Client: The target is the Na+-translocating membrane potential-generating system MpsC domain-containing protein from Pedobacter, or one domain of it: MTLKGYVDMKYDNIQQLFDKYEDLSIEVEQAKRVVDASQLPDLSKTDSISAAEADEYLIAHIELERKEQHLESVSQEWAEIQELLVEKLCKVNTRVRVIDRRDGDELLISCLAGSILIEEKTENE

The starting minibinder has 91 residues: SPEKRAELRDLIIEFFNILRKLRRGEISAEEMFDELDRFGERFDRALGGGMRRLVAEARSEKEREGIESSEELRILAIEKFRKAVSRALRN

Here is the predicted structure of the unmutated complex.
Amino acid sequence: MTLKGYVDMKYDNIQQLFDKYEDLSIEVEQAKRVVDASQLPDLSKTDSISAAEADEYLIAHIELERKEQHLESVSQEWAEIQELLVEKLCKVNTRVRVIDRRDGDELLISCLAGSILIEEKTENE
Amino acid sequence: SPEKRAELRDLIIEFFNILRKLRRGEISAEEMFDELDRFGERFDRALGGGMRRLVAEARSEKEREGIESSEELRILAIEKFRKAVSRALRN
């Protein structure tokens, strides 16, 4: 086993981590949009408040709390996967070929300053 | 009644801010129940509804059932708060 060869089983794990990283990145972005788009009823516009209007306002807050919980949950999972992927990429210390599951394109990923650098593979590479 | 509307809005916001502190790990479950107990006194003074008693029930249920999950504790607190709001608005 050469220095380059000793990570071949870990390269399979890198593809799996990358797939999860991509999925979670999309989920985080979607969850952020859901939280940002949330609106609370404006109770300041009426002279009185009915029980139904107060209940609708309370329900809107409950729904917002659930959306925020989801965002924080997927963000935590994303951070855990990102950390593991960065750790493996930094140990390999080179660009690693992965497949984008959505379109089958080949990508080259690497560790850059504690972050994941993603490059499209071209015919010249 | 505009005063009560503003108080209800502010109390709802305050309640969820306490839950956010628990979710973010800024306070423990015990600290959350202490804050909710003080919140319940303010809520009941403003609107009635028996919120402080409902917080005590939630703490007892947490202890009896061994509820330790932040998510489950927040769900339990929300259930009690929604009941208190409903009671307060029947008047």
């Amino acid at each position: 086993m050469t220095l380059k060869g000793y990570v071949d089983m870990k390269y399979d794990n890198i593809q799996q981590l990358f797939d999860k990283y991509e999925d979670l990145s999309i989920e985080v972005e979607q969850a952020k949009r859901v939280v940002d788009a949330s609106q609370l009823p404006d109770l300041s516009k009426t002279d009185s408040i009915s029980a139904a209007e107060a209940d609708e306002y309370l329900i809107a807050h409950i729904e917002l709390e659930r959306k925020e919980q989801h965002l924080e949950s997927v963000s935590q999972e994303w951070a855990e996967i990102q950390e593991l992927l960065v750790e493996k990429l930094c140990k390999v210390n080179t660009r690693v070929r992965v497949i984008d599951r959505r379109d089958g394109d080949e990508l080259l990923i690497s560790c850059l300053a504690g972050s994941i650098l993603i490059e499209e593979k071209t015919e010249n590479e | 009644s505009p005063e009560k509307r503003a108080e209800l809005r502010d109390l709802i916001i305050e309640f969820f801010n306490i839950l956010r502190k628990l979710r973010r790990g800024e306070i423990s479950a015990e600290e959350m129940f202490d804050e909710l107990d003080r919140f319940g006194e303010r809520f009941d003074r403003a609107l009635g509804g028996g919120m402080r008693r409902l917080v005590a029930e939630a703490r007892s249920e947490k202890e009896r059932e061994g509820i330790e999950s932040s998510e489950e504790l927040r769900i339990l607190a929300i259930e009690k708060f929604r009941k208190a709001v409903s009671r307060a608005l029947r008047n």

Where do they meet?

Consultant: Binder helices 1 and 4 lie against the target's loop from L43 to S50 and its helical stretch from A51 to E72. There the target offers a largely hydrophobic patch, Y57, L58, I59 and I62, flanked by acidic D55 on one side and E65, E68 and E72 on the other. Every structure here is modeled, and every binding verdict is a prediction from a computed score, not a measurement.

Client: What do I12F and I13N do together in the binder?

Consultant: I12 rests on target Y57, L58 and H61, while I13 only grazes Y57 and H61. The mutant scores about level with the start, which remains the current lead. Both positions keep their partners.

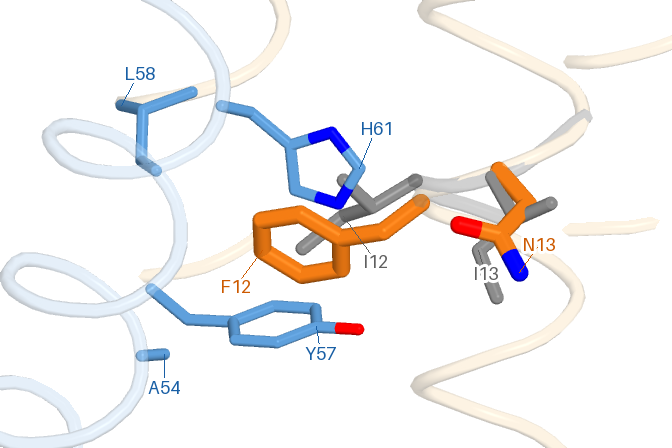
I12F and I13N beside target Y57, L58 and H61, with old side chains gray, new ones orange and target residues blue. Throughout, dashed lines are the polar contacts of just the one model drawn; some don't hold up in repeat predictions, and the text doesn't count them.

Client: And R23L with R82K?

Consultant: R23 forms salt bridges with target E65 and E68, and R82 with D55. The score hardly moves. The binder docks differently, however, with L23 on target S44 and K82 pairing with E68, so this says little about the original bridges.

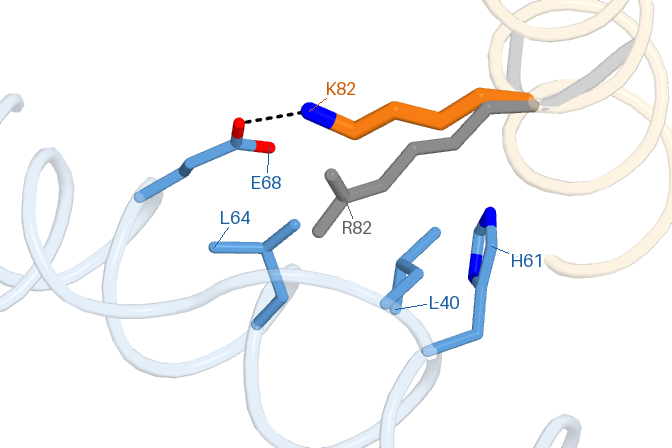
R82K near target L40, H61 and E68, with the old binder laid onto the new pose.

Client: What about R9F?

Consultant: R9 lies against target L43 and Y57. The result is about even. Phenylalanine touches the same pair, suggesting that the charge adds little in this pose.

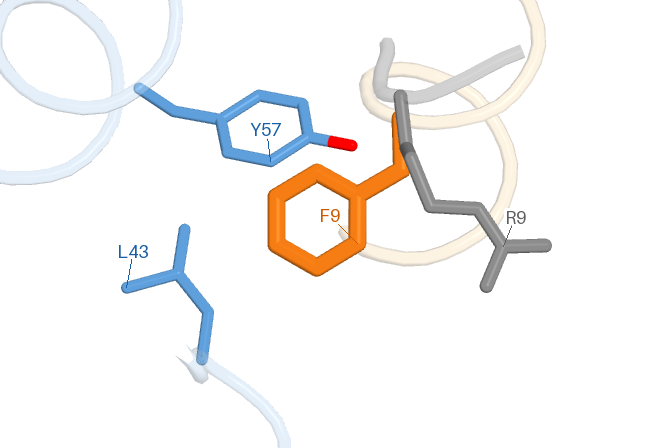
R9F beside target L43 and Y57.

Client: Does V85M matter?

Consultant: V85 touches target L58. The mutant is comparable by the score, and the longer side chain finds no additional partner.

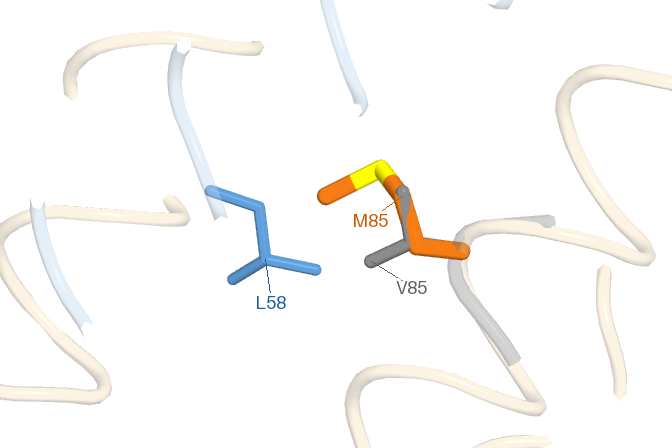
V85M beside target L58.

Client: How does R23Y fare?

Consultant: R23 sits among target E65, E68 and E72. This mutant is inferior by the score. Tyrosine touches only Q69, and binder R20 also loses its bridge to E68. Losing charge pairs probably costs something unless a different docking compensates, as it may with R23L and R82K.

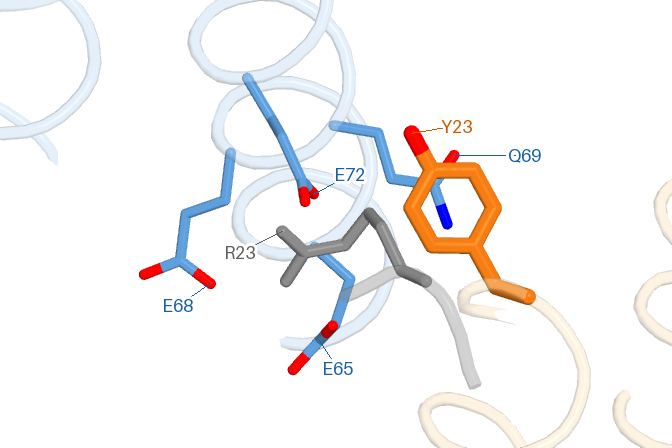
R23Y near target E65, E68, Q69 and E72.

Client: And L89R?

Consultant: L89 covers target A51 and A54. By the score, arginine is inferior. It gains a salt bridge to D55 but leaves the alanines, whose small nonpolar surfaces likely suit a hydrophobic partner.

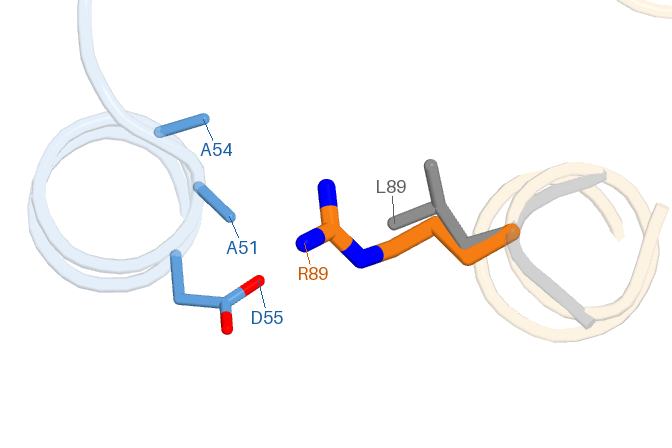
L89R near target A51, A54 and D55, with the old binder laid onto the new pose.

Client: What does I12F do alone?

Consultant: I12 contacts target Y57, L58 and H61. The score is essentially unchanged. The ring meets the same three, so the extra bulk seems merely tolerated.

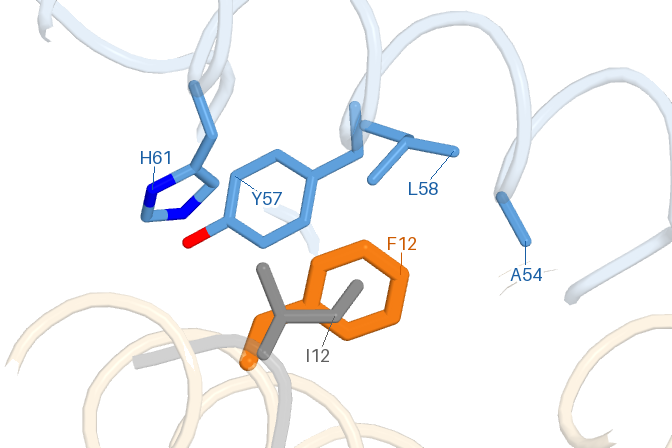
I12F beside target A54, Y57, L58 and H61.

Client: What about I12M with R23H?

Consultant: I12 sits on the target's hydrophobic patch and R23 on its glutamates. The pair is inferior by the score. No reliable docking emerges, so contacts cannot explain the loss, and neither substitution can be singled out.

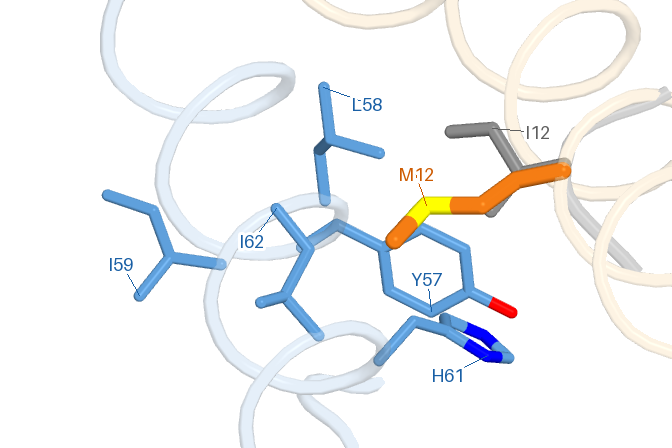
I12M near target Y57, L58 and H61, with the mutant laid onto the earlier pose.

Client: And R5E?

Consultant: R5 hydrogen-bonds to the backbone of target T46 and D47 and touches I49. The mutant is superior by the score and becomes the current lead. The pose shifts: E5 makes a backbone-to-backbone hydrogen bond with I49 and touches S50, while binder L8, R9 and I12 gain loop contacts. The benefit may come from this closer fit to the loop more than from the charge itself.

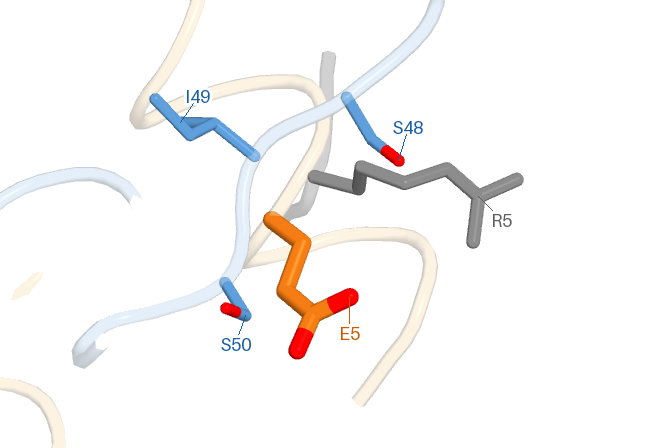
R5E beside target S48, I49 and S50, with the old binder laid onto the new pose.

Client: With E5 in place, what does I78F do?

Consultant: I78 nestles against target L58 and I62. The score rates this mutant far inferior. Phenylalanine keeps both partners, though binder I75 loses target E65. The ring may fit poorly here, but the contacts alone do not explain so large a drop.

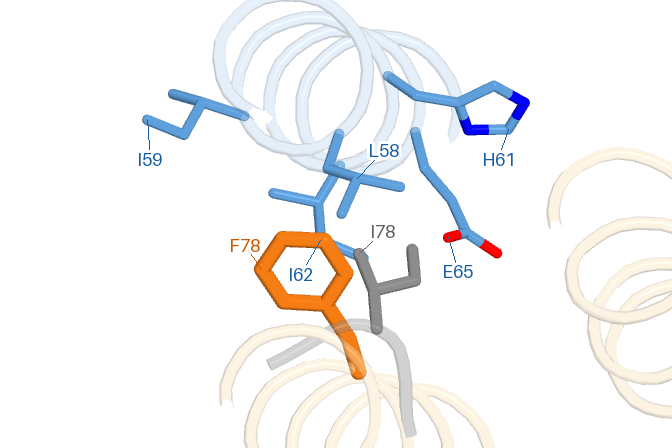
I78F among target L58, I62 and E65.

Client: How about E71D?

Consultant: E71 touches target Q69. The mutant roughly ties the current lead. Aspartate sits near the like charges of target E65 and E72, with no evident net penalty.

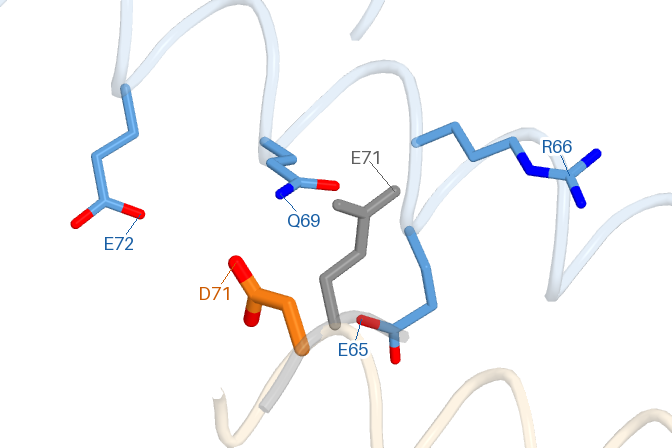
E71D near target E65, Q69 and E72.

Client: And R74Y?

Consultant: R74 forms a salt bridge with target E65. Little changes in the score. Tyrosine lies against H61 and E65, and binder R23 picks up a bridge to E65, which may compensate.

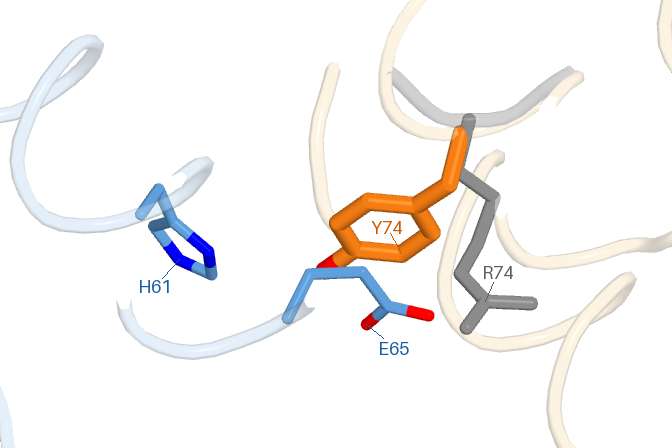
R74Y beside target H61 and E65.

Client: What happens with L89F?

Consultant: In this pose L89 touches only target A51. Phenylalanine is superior by the score and joins E5 in the current lead. It stays on A51, which binder V85 now reaches too. Fuller nonpolar cover is the likely reason, consistent with the loss for arginine.

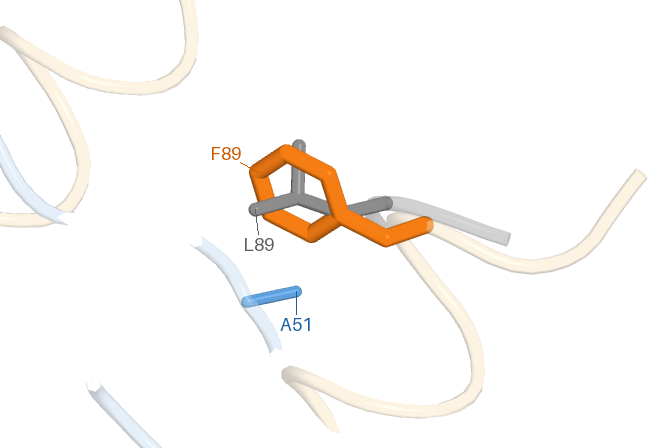
L89F beside target A51.

Client: And I13Q?

Consultant: I13 now rests on target L43. The mutant comes out inferior by the score. Glutamine finds no stable partner, the pose shifts, and binder E5 loses I49 and S50. Isoleucine probably helps hold the loop; the tolerated I13N belongs to the earlier pose, where this position is hardly engaged.

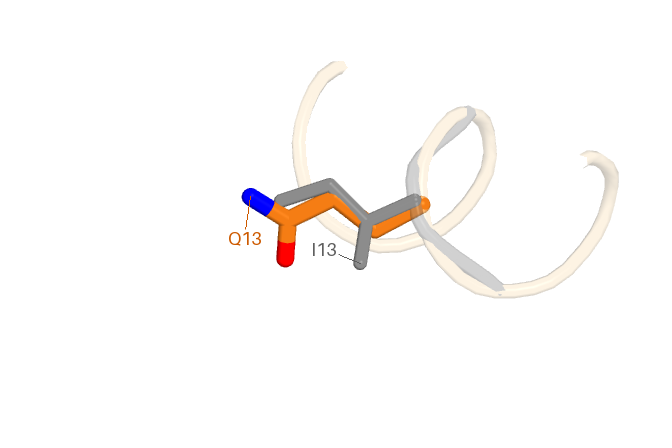
I13Q, with the old binder laid onto the new pose and no target residue close enough to draw.

Client: What about F16L?

Consultant: F16 spans target Y57, L58 and H61. The two designs score much alike. Leucine keeps only H61, so the ring appears dispensable.

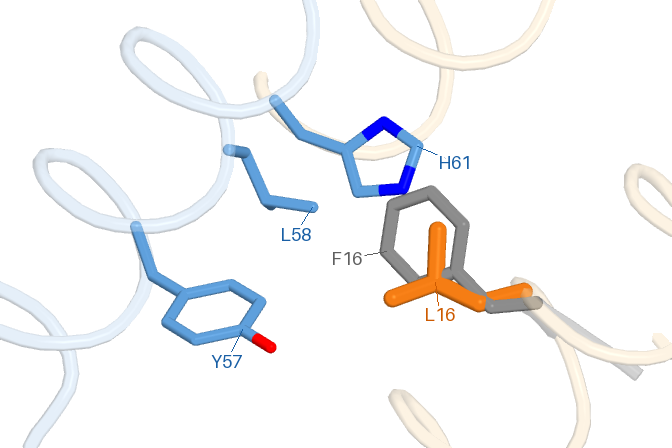
F16L near target Y57, L58 and H61.

Client: And R9K with E71S?

Consultant: R9 hydrogen-bonds to the backbone of target L43, S44 and T46, and E71 touches E65 and Q69. The outcome is a near tie. Lysine keeps only the T46 bond, while serine bonds to E65 and Q69. The effects may cancel, or both be small.

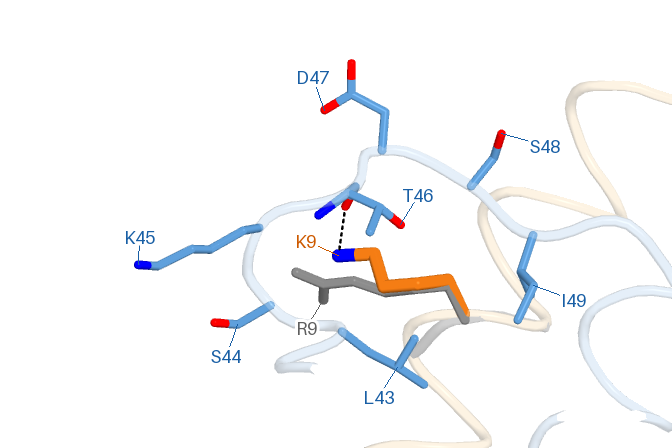
R9K along the target loop from L43 to I49.

Client: How do F16T and E71H fare together?

Consultant: F16 lies on target Y57, L58 and H61, and E71 on E65 and Q69. Superior by the score, this mutant becomes the current lead. Threonine only brushes Y57 and H61, while histidine hydrogen-bonds to target E65 and E72 and touches E68 and Q69. The binder's own E72 also bonds to target Q69. Replacing an acid with a hydrogen-bond donor plausibly suits this acidic patch, but neither substitution is isolated.

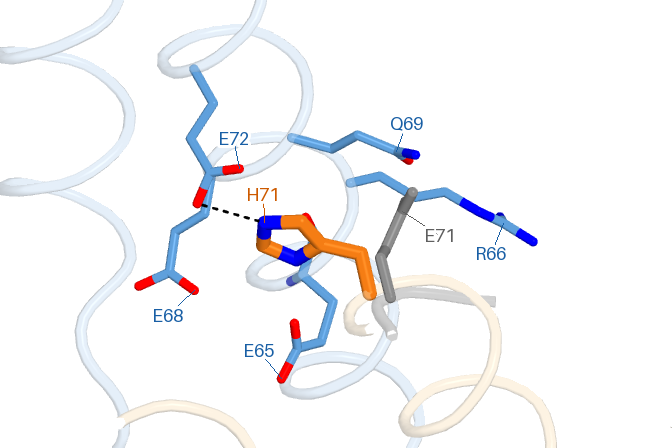
E71H among target E65, E68, Q69 and E72.

Client: What about H71E with R74E?

Consultant: H71 bonds to target E65 and E72, and R74 pairs with E65. The mutant is far inferior by the score. E71 finds a salt bridge with target R66, but E74 sits close to E65, and binder I12 loses its loop contacts. Repulsion from adding two acids together is a likely cause.

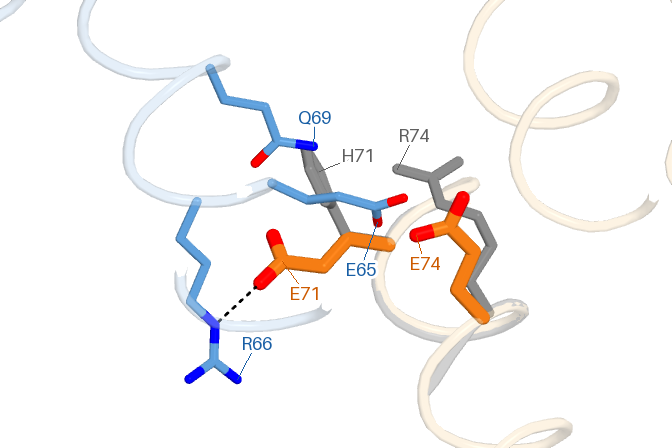
H71E and R74E near target E65, R66 and Q69, with the old binder laid onto the new pose.

Client: And R9L?

Consultant: R9 bonds to the target loop's backbone at L43, S44 and T46. The score stays about the same. Leucine gives up those bonds but lies along the loop, so nonpolar contact may stand in for them.

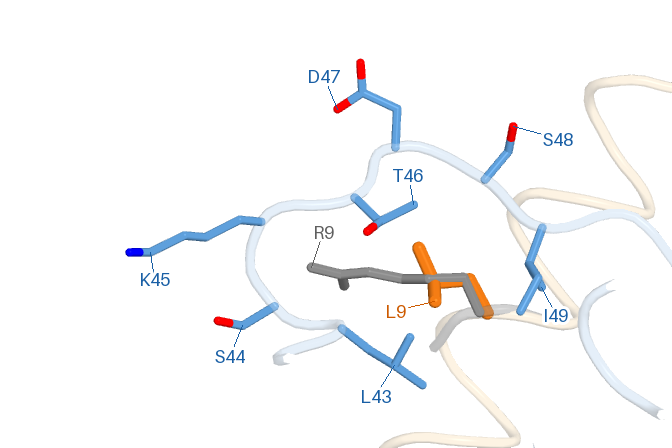
R9L along the target loop from L43 to I49.

Client: Which design is best overall?

Consultant: The one carrying R5E, F16T, E71H and L89F. It is far superior to the start by the score, and its interface is confidently predicted: SPEKEAELRDLIIEFTNILRKLRRGEISAEEMFDELDRFGERFDRALGGGMRRLVAEARSEKEREGIESSHELRILAIEKFRKAVSRAFRN

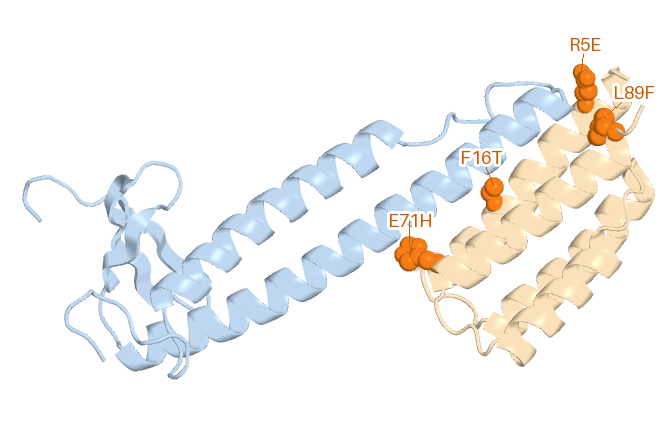
The final complex, with the target pale blue, the binder pale orange and side chains that differ from the start as orange spheres.

Client: What does this target want from a binder?

Consultant: The predictions favor a close fit to the target loop, with binder E5 pairing backbones with I49 and nonpolar L8, I12 and I13 covering L43 and I49 between them. Along the target helix they favor hydrophobic cover: binder I75, I78 and F81 over the L58 and I62 patch, and V85 and F89 on A51. The acidic flanks are met by donors and positive charges, with binder R82 at D55 and H71 and R74 around E65.

Binder positions 9 and 16 appear permissive, and 74 accepts tyrosine. The predictions disfavor phenylalanine at 78, glutamine at 13, arginine at 89, acids at both 71 and 74, and, in the starting pose, tyrosine at 23.